# Fitting a helical minibinder to an ArdB family protein

The site on this ArdB family protein from Enterobacterales poses a problem of mixed chemistry. Its helices present aliphatic and aromatic side chains, while nearby strands and loops offer amides and backbone groups. A binder must cover the nonpolar surface without leaving polar groups buried and unpaired.

Target sequence: MANIVTAKIYGPAQKMRFLPYAFAEFYLQAENYVCSFMKKYAVGYDGGCWEYITYENGACAFIAPDGYQLTLPNYFDEPVSAKEAGIIVALYAYSHFCCVAFERGWQPSAITRCGTLPKRSRRSHRAVFFGQ

Starting minibinder, 69 residues: MNFWENLEDIVKQQFKKMGGNPDFFADLLKYVFKLLDALFDDDDDDDDDDLRPLLDLMKELLDTLKRRK

The two are predicted to dock like this:
Amino acid sequence: MANIVTAKIYGPAQKMRFLPYAFAEFYLQAENYVCSFMKKYAVGYDGGCWEYITYENGACAFIAPDGYQLTLPNYFDEPVSAKEAGIIVALYAYSHFCCVAFERGWQPSAITRCGTLPKRSRRSHRAVFFGQ
Amino acid sequence: MNFWENLEDIVKQQFKKMGGNPDFFADLLKYVFKLLDALFDDDDDDDDDDLRPLLDLMKELLDTLKRRK
Repeated sequence: MANIVTAKIYGPAQKMRFLPYAFAEFYLQAENYVCSFMKKYAVGYDGGCWEYITYENGACAFIAPDGYQLTLPNYFDEPVSAKEAGIIVALYAYSHFCCVAFERGWQPSAITRCGTLPKRSRRSHRAVFFGQ
Repeated sequence: MNFWENLEDIVKQQFKKMGGNPDFFADLLKYVFKLLDALFDDDDDDDDDDLRPLLDLMKELLDTLKRRK
């Protein structure tokens, strides 16, 4: 009871609110990453209705449309539930975008609501400024 | 390999991959720690034994990053 963390679950209509909250400036790329990940590693994946979960402590994850057999690059090859699939893809996506942020010279924590979110610097994010 | 062992392996692989920027990997570890804490609260407590090794790994990796700073 002392560490109860309340979860909120959002449906597909809230995707464009959830993704910027969870992935900051990478939110469109995160959507593409999730789709590509599932097409590559989830046996029989053909889209579906995703759900999105936020916890009161700030953690975020996905709930996939279904359970799947996942065959991952680390040789994991087991069936997982919809929630388990969502957690796995969220971890991979988060790690990927941390690497991308590092390569772009962004401040640490640029892409996680769940960790320490950095203050964005317009000068550190020249691509955003000059890409407009 | 079960689900929790898979998560542990993913974190180990990402730590090796990000060895050149410990501050960004610290952000990943903070995310994973918050997620596991939330899952413990959402759990019926039948996964606690499977989660302990992952939590211990997270502590070791975070301590390693602190030593490098």

The binder meets the site mainly through two helices, called helix 1 and helix 2. At each step, a script makes one or more changes to the parent sequence, the best design so far. All structures and binding effects here are computed estimates, and only experiments could confirm them.

## Step 1: V11R, A38R and D41E

The variant with V11R, A38R and D41E comes out behind in the prediction. In the parent, binder Val11 grazes target Leu91, Ala38 rests on target Tyr55, and Asp41 hydrogen-bonds to the backbone of target Val5. The variant has no reliable placement. Two long cations may fit poorly where small nonpolar groups sat, but the effects cannot be separated.

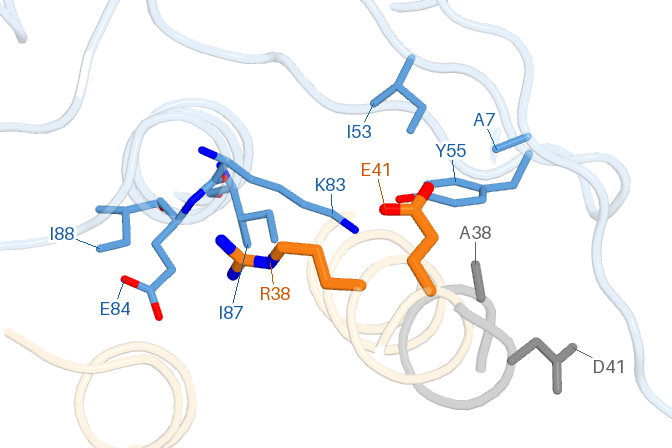
D41E and A38R, overlaid on the parent's pose near target Tyr55, Lys83 and Ile87, with old side chains gray, new ones orange and target residues blue. Here and below, any dashes link polar atoms that lie close in one sampled model; the text goes by what most predictions agree on, which may be fewer bonds.

## Step 2: N2L, F3K and D37L

Together, N2L, F3K and D37L are predicted to destabilize the complex. Binder Asn2 and Asp37 hardly meet the target, whereas Phe3 covers target Glu84, Ile87 and Ile88. Lysine might pair with the glutamate but would cover the isoleucines poorly. That remains a guess, since the variant's pose is uncertain.

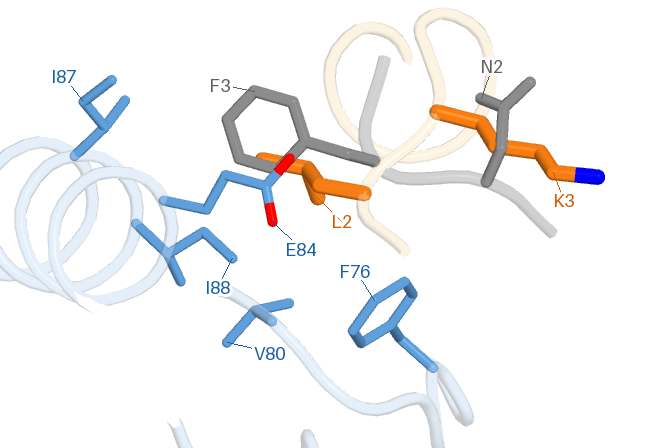
N2L and F3K, overlaid on the parent's pose near target Phe76, Glu84, Ile87 and Ile88.

## Step 3: L7M, I10K and K34P

With L7M, I10K and K34P, the design falls behind in the prediction, and no dependable pose emerges. Binder Leu7 makes only glancing contact, but the other changes carry clear risks. Lysine puts a charge where Ile10 meets target Leu91 and Tyr92. Proline can distort helix 2 just where the Lys34 backbone hydrogen-bonds to target Asn57.

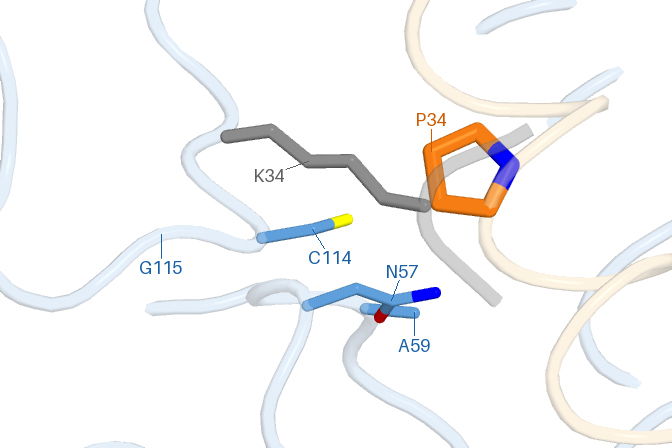
K34P near target Asn57, Ala59 and Cys114.

## Step 4: Q13P and L28V

The pair Q13P and L28V is predicted to destabilize the complex, leaving its geometry unresolved. Binder Gln13 only brushes target Asn74, but proline lacks the amide hydrogen that helix 1 needs. Valine may also be too short to reach target Tyr94 and Ser95 as Leu28 does.

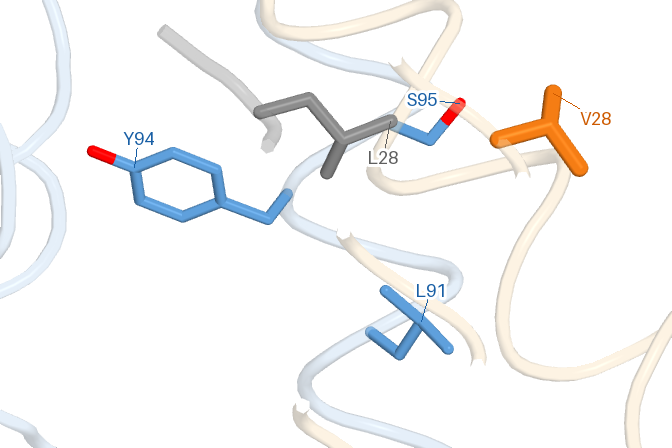
L28V, overlaid on the parent's pose near target Leu91, Tyr94 and Ser95.

## Step 5: F3H, K34H and L39I

Combining F3H, K34H and L39I puts the design behind in the prediction. Histidine keeps a ring at binder position 3, though a more polar one for target Ile87 and Ile88. The other changes affect Lys34, beside target Asn57, and Leu39, which also leans on Ile87. Without a trustworthy pose, no single cause stands out.

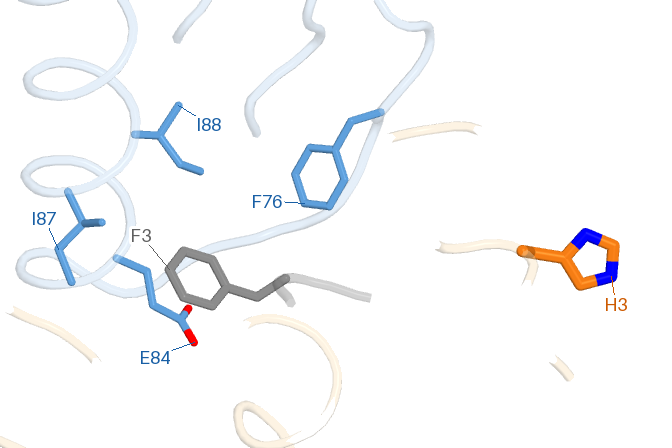
F3H, overlaid on the parent's pose near target Glu84, Ile87 and Ile88.

## Step 6: M1A, N21L and L35A

M1A, N21L and L35A together are predicted to destabilize the complex. Binder Met1 lies against target Phe76, Asn21 against Phe102, and Leu35 loosely near Tyr55, Ala59, Ala61 and Ile87. The two alanines remove nonpolar bulk, which may explain why the variant cannot be placed with confidence.

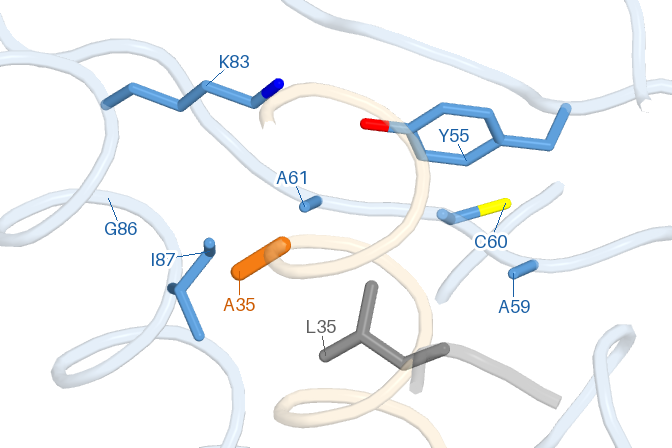
L35A, overlaid on the parent's pose near target Tyr55, Ala59, Ala61 and Ile87.

## Step 7: F24V

F24V comes out ahead in the prediction. Binder Phe24, in helix 2, spreads across target Cys98, Ala101, Phe102, Gln107 and Pro108. Valine covers less ground, keeping Cys98 and Phe102 and adding Cys99. A compact nonpolar group may let the helix settle more comfortably here, so broader contact is not always better. This variant becomes the parent sequence.

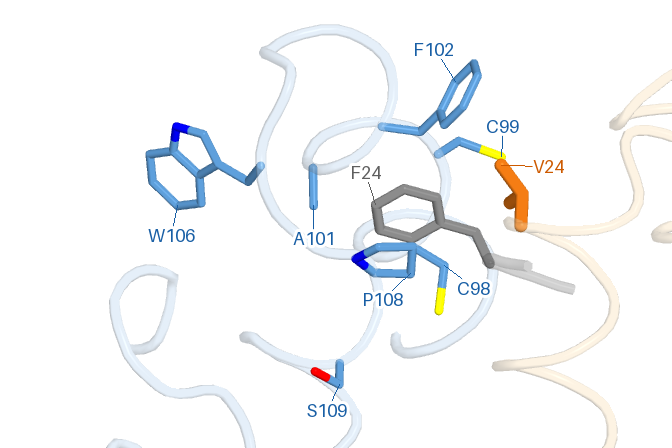
F24V near target Cys98, Cys99, Phe102 and Pro108.

## Step 8: I10T and L35I

The prediction places I10T with L35I behind the parent. Binder Thr10 still meets target Leu91 and Tyr92, and Ile35 presses more firmly on Tyr55 and Ala59. However, binder Asp27 loses its hydrogen bond to the backbone of target Ser109. That loss, or a hydroxyl in a nonpolar patch, may outweigh the added packing.

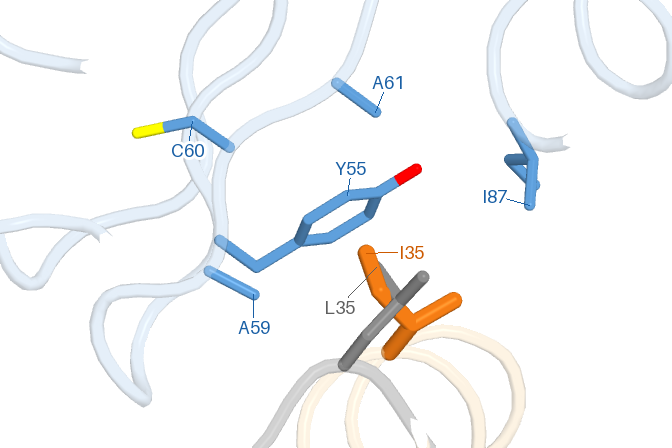
L35I near target Tyr55, Ala59 and Ile87.

## Step 9: Y31M

On its own, Y31M is predicted to destabilize the complex. Binder Tyr31 lies against target Tyr94 and hydrogen-bonds to the backbone of Cys60. Methionine keeps the Tyr94 contact and reaches Thr112, but it has no hydroxyl, and the hydrogen bond disappears. Packing gained by nearby binder residues does not appear to replace that anchor.

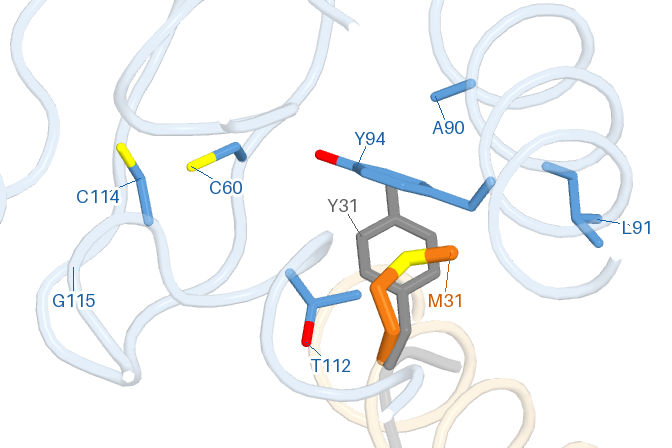
Y31M near target Cys60, Tyr94 and Thr112.

## Step 10: G20M

G20M comes out behind in the prediction, with no reliable pose. Binder Gly20 makes no lasting contact with the target, so lost contacts cannot explain this. It sits in the loop between the helices, which may need a backbone conformation that glycine adopts more easily than methionine.

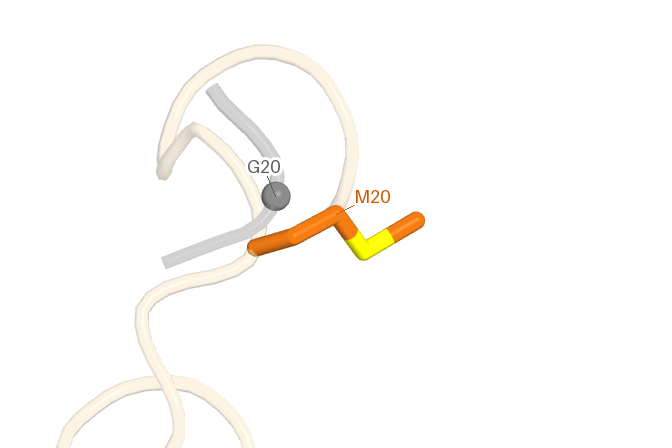
G20M, with no target residue close enough to draw.

## Step 11: F3W, K30D and V32L

The set F3W, K30D and V32L is predicted to destabilize the complex severely, and the variant's position is unclear. Tryptophan may be too bulky for the place binder Phe3 occupies by target Ile87 and Ile88. Yet K30D also reverses a charge beside target Thr116, and V32L adds bulk near Leu91, so any of the three could be responsible.

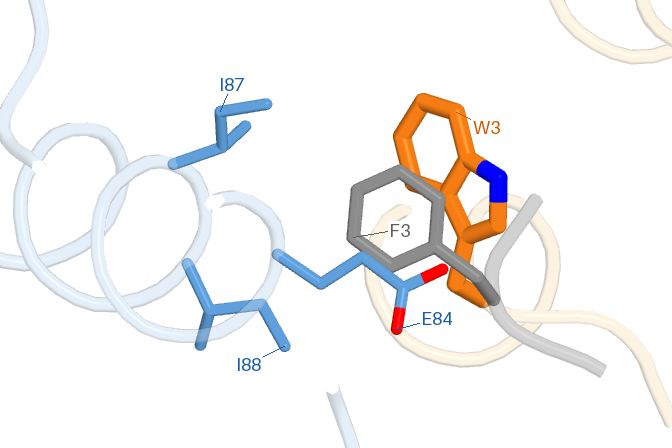
F3W, overlaid on the parent's pose near target Glu84, Ile87 and Ile88.

## Step 12: M18R and D23E

M18R with D23E is predicted to stabilize the complex. Binder Met18 simply rests on target Ser95 and Cys99. Arginine keeps the Cys99 contact and hydrogen-bonds to both the side chain and the backbone of Ser95. At binder position 23, the longer glutamate lies against target Phe102 and Pro108, which aspartate only skims. Either gain could matter, and both changes enter the parent sequence.

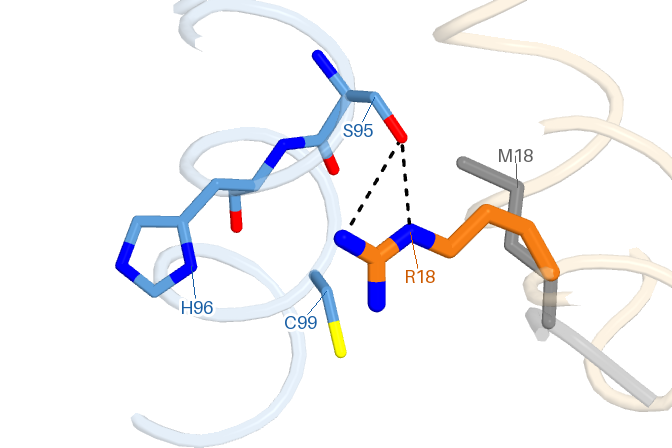
M18R near target Ser95, His96 and Cys99.

## Step 13: E23M, A38P and D41Y

With E23M, A38P and D41Y, the design comes out far behind in the prediction. Binder Met23 keeps target Pro108 but loses Phe102, Pro38 still meets Tyr55, and Tyr41 gains contact with Asn3 and Ile4. These shifts hardly explain so large a drop. Strain from a proline within helix 2 is a plausible cause.

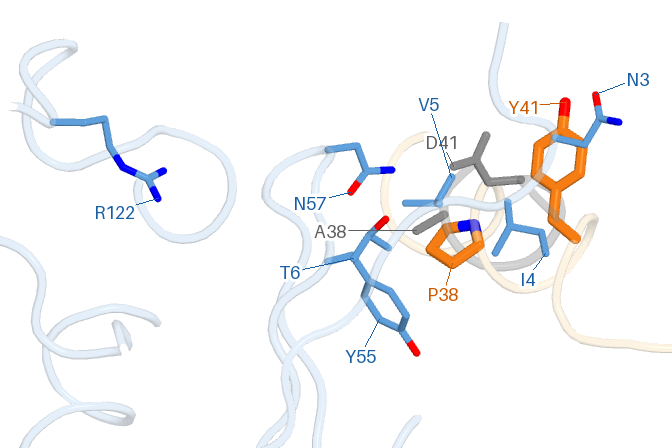
D41Y and A38P near target Asn3, Ile4 and Tyr55.

## Step 14: N2M and I10E

A large destabilization is predicted for N2M with I10E, and no credible pose remains. Binder Asn2 scarcely reaches target Phe76, while Ile10 now nestles among Ile88, Leu91 and Tyr92. Burying a carboxylate there should be costly. This reading fits the lysine and threonine variants too, although position 10 never changes alone.

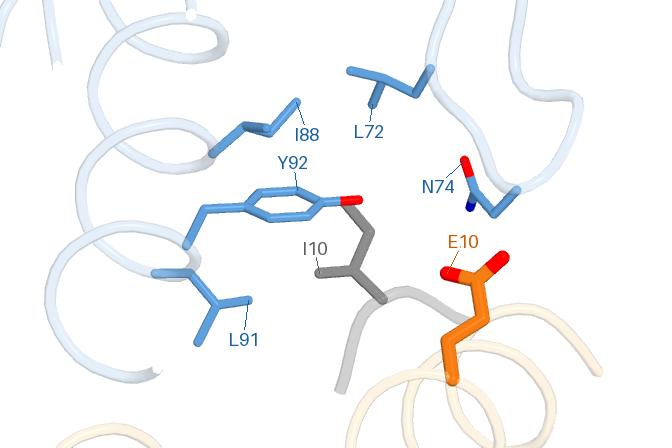
I10E, overlaid on the parent's pose near target Ile88, Leu91 and Tyr92.

## Step 15: N21M and Y31L

N21M and Y31L together fall far behind in the prediction. Binder Met21 keeps target Phe102 and adds Cys99. Leu31 keeps Tyr94 but loses Leu91 and the hydrogen bond to Cys60. The binder shifts, and its Ile10 also leaves Leu91. As in step 9, the missing tyrosine is a likely cause, though N21M may contribute.

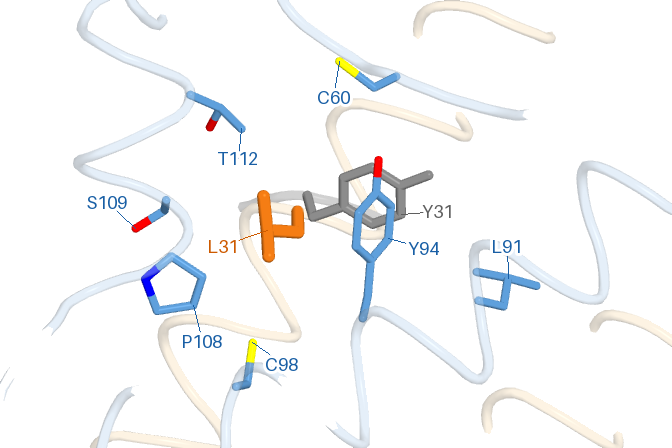
Y31L near target Cys60, Leu91 and Tyr94.

## Step 16: Q13R

Q13R is predicted to destabilize the complex. Glutamine and arginine at binder position 13 both lie against target Asn74, and binder Tyr31 even gains a contact with target Cys114. The contacts do not account for the result.

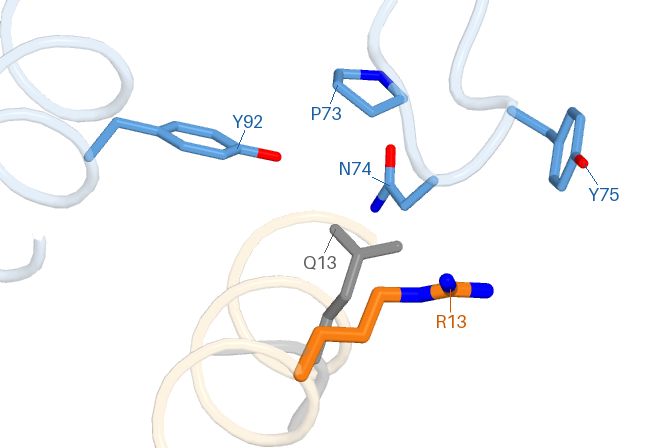
Q13R near target Pro73, Asn74 and Tyr92.

## Step 17: D42K

D42K comes out about level with the parent in the prediction. Binder Asp42 forms a salt bridge with target Lys83 in the starting design, but in this parent it rests on Val5. Lysine only skims Val5, Ala7, Tyr55 and Lys83, while binder Asp41 takes up contact with Val5. Tolerance of a charge reversal suggests that the salt bridge matters little. The parent keeps Asp42.

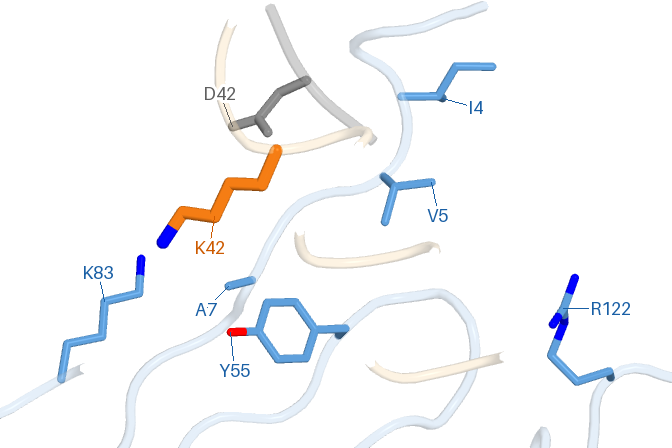
D42K near target Val5, Tyr55 and Lys83.

## Step 18: K34R, D41A and K69L

The combination of K34R, D41A and K69L comes out ahead in the prediction. Binder Arg34 keeps the backbone hydrogen bond that Lys34 makes to target Asn57, adds one to that residue's backbone, and lies along Asn57 and Ala59 instead of Cys114. Ala41 and its neighbor Ala38 settle against target Val5. Position 69 has no stable target contact before or after. The gain plausibly comes from positions 34 and 41, though neither is tested alone. All three changes are kept.

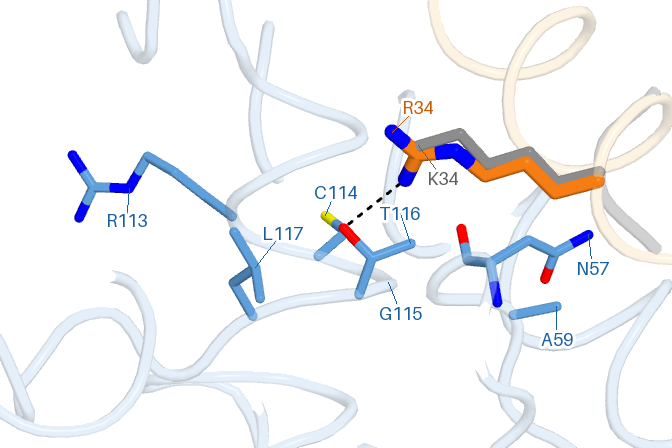
K34R near target Asn57, Ala59 and Cys114.

## What this target wants from a binder

The best design overall comes from step 18 and carries M18R, D23E, F24V, K34R, D41A and K69L. It comes out far ahead of the starting design in the prediction, and its interface is modelled with confidence.

Final sequence: MNFWENLEDIVKQQFKKRGGNPEVFADLLKYVFRLLDALFADDDDDDDDDLRPLLDLMKELLDTLKRRL

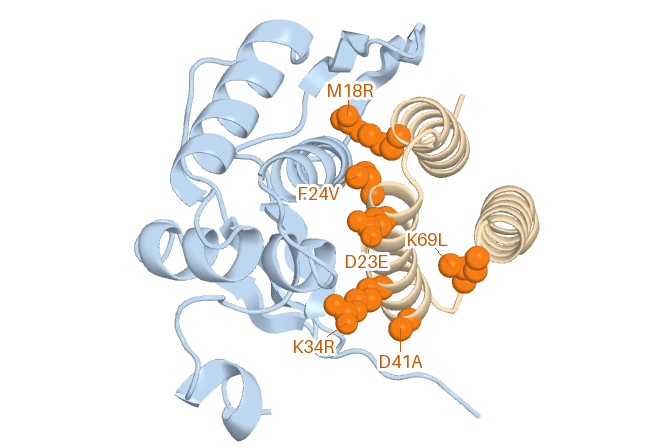
The final complex, with the target pale blue, the binder pale orange and side chains that differ from the start shown as orange spheres.

The predictions favor nonpolar cover for the target's helical surface: binder Phe3 over Ile87 and Ile88, Ile10 among Ile88, Leu91 and Tyr92, and a compact Val24 against Cys98, Cys99 and Phe102. They also favor tyrosine at binder position 31, with its ring against target Tyr94 and its hydroxyl available to the Cys60 backbone. The evidence is clearest at positions 24 and 31, each of which is changed alone.

Around this core, the favored designs use long hydrogen-bond donors, Arg18 for target Ser95 and Arg34 for Asn57, along with Glu23 beside Phe102. Small side chains at binder positions 38 and 41 appear to suit target Val5 and Tyr55. These preferences rest on grouped changes and are less certain. Binder Asn6 and Asp9 hydrogen-bond to target Asn74, and Gln14 to Ser95, in both the first and final models, but none is varied.

The predictions argue against replacing binder Tyr31 or Gly20, and against arginine at position 13. More tentatively, they disfavor polar or charged groups at positions 3 and 10, bulky ones at 38 and 41, and proline within either of the two helices.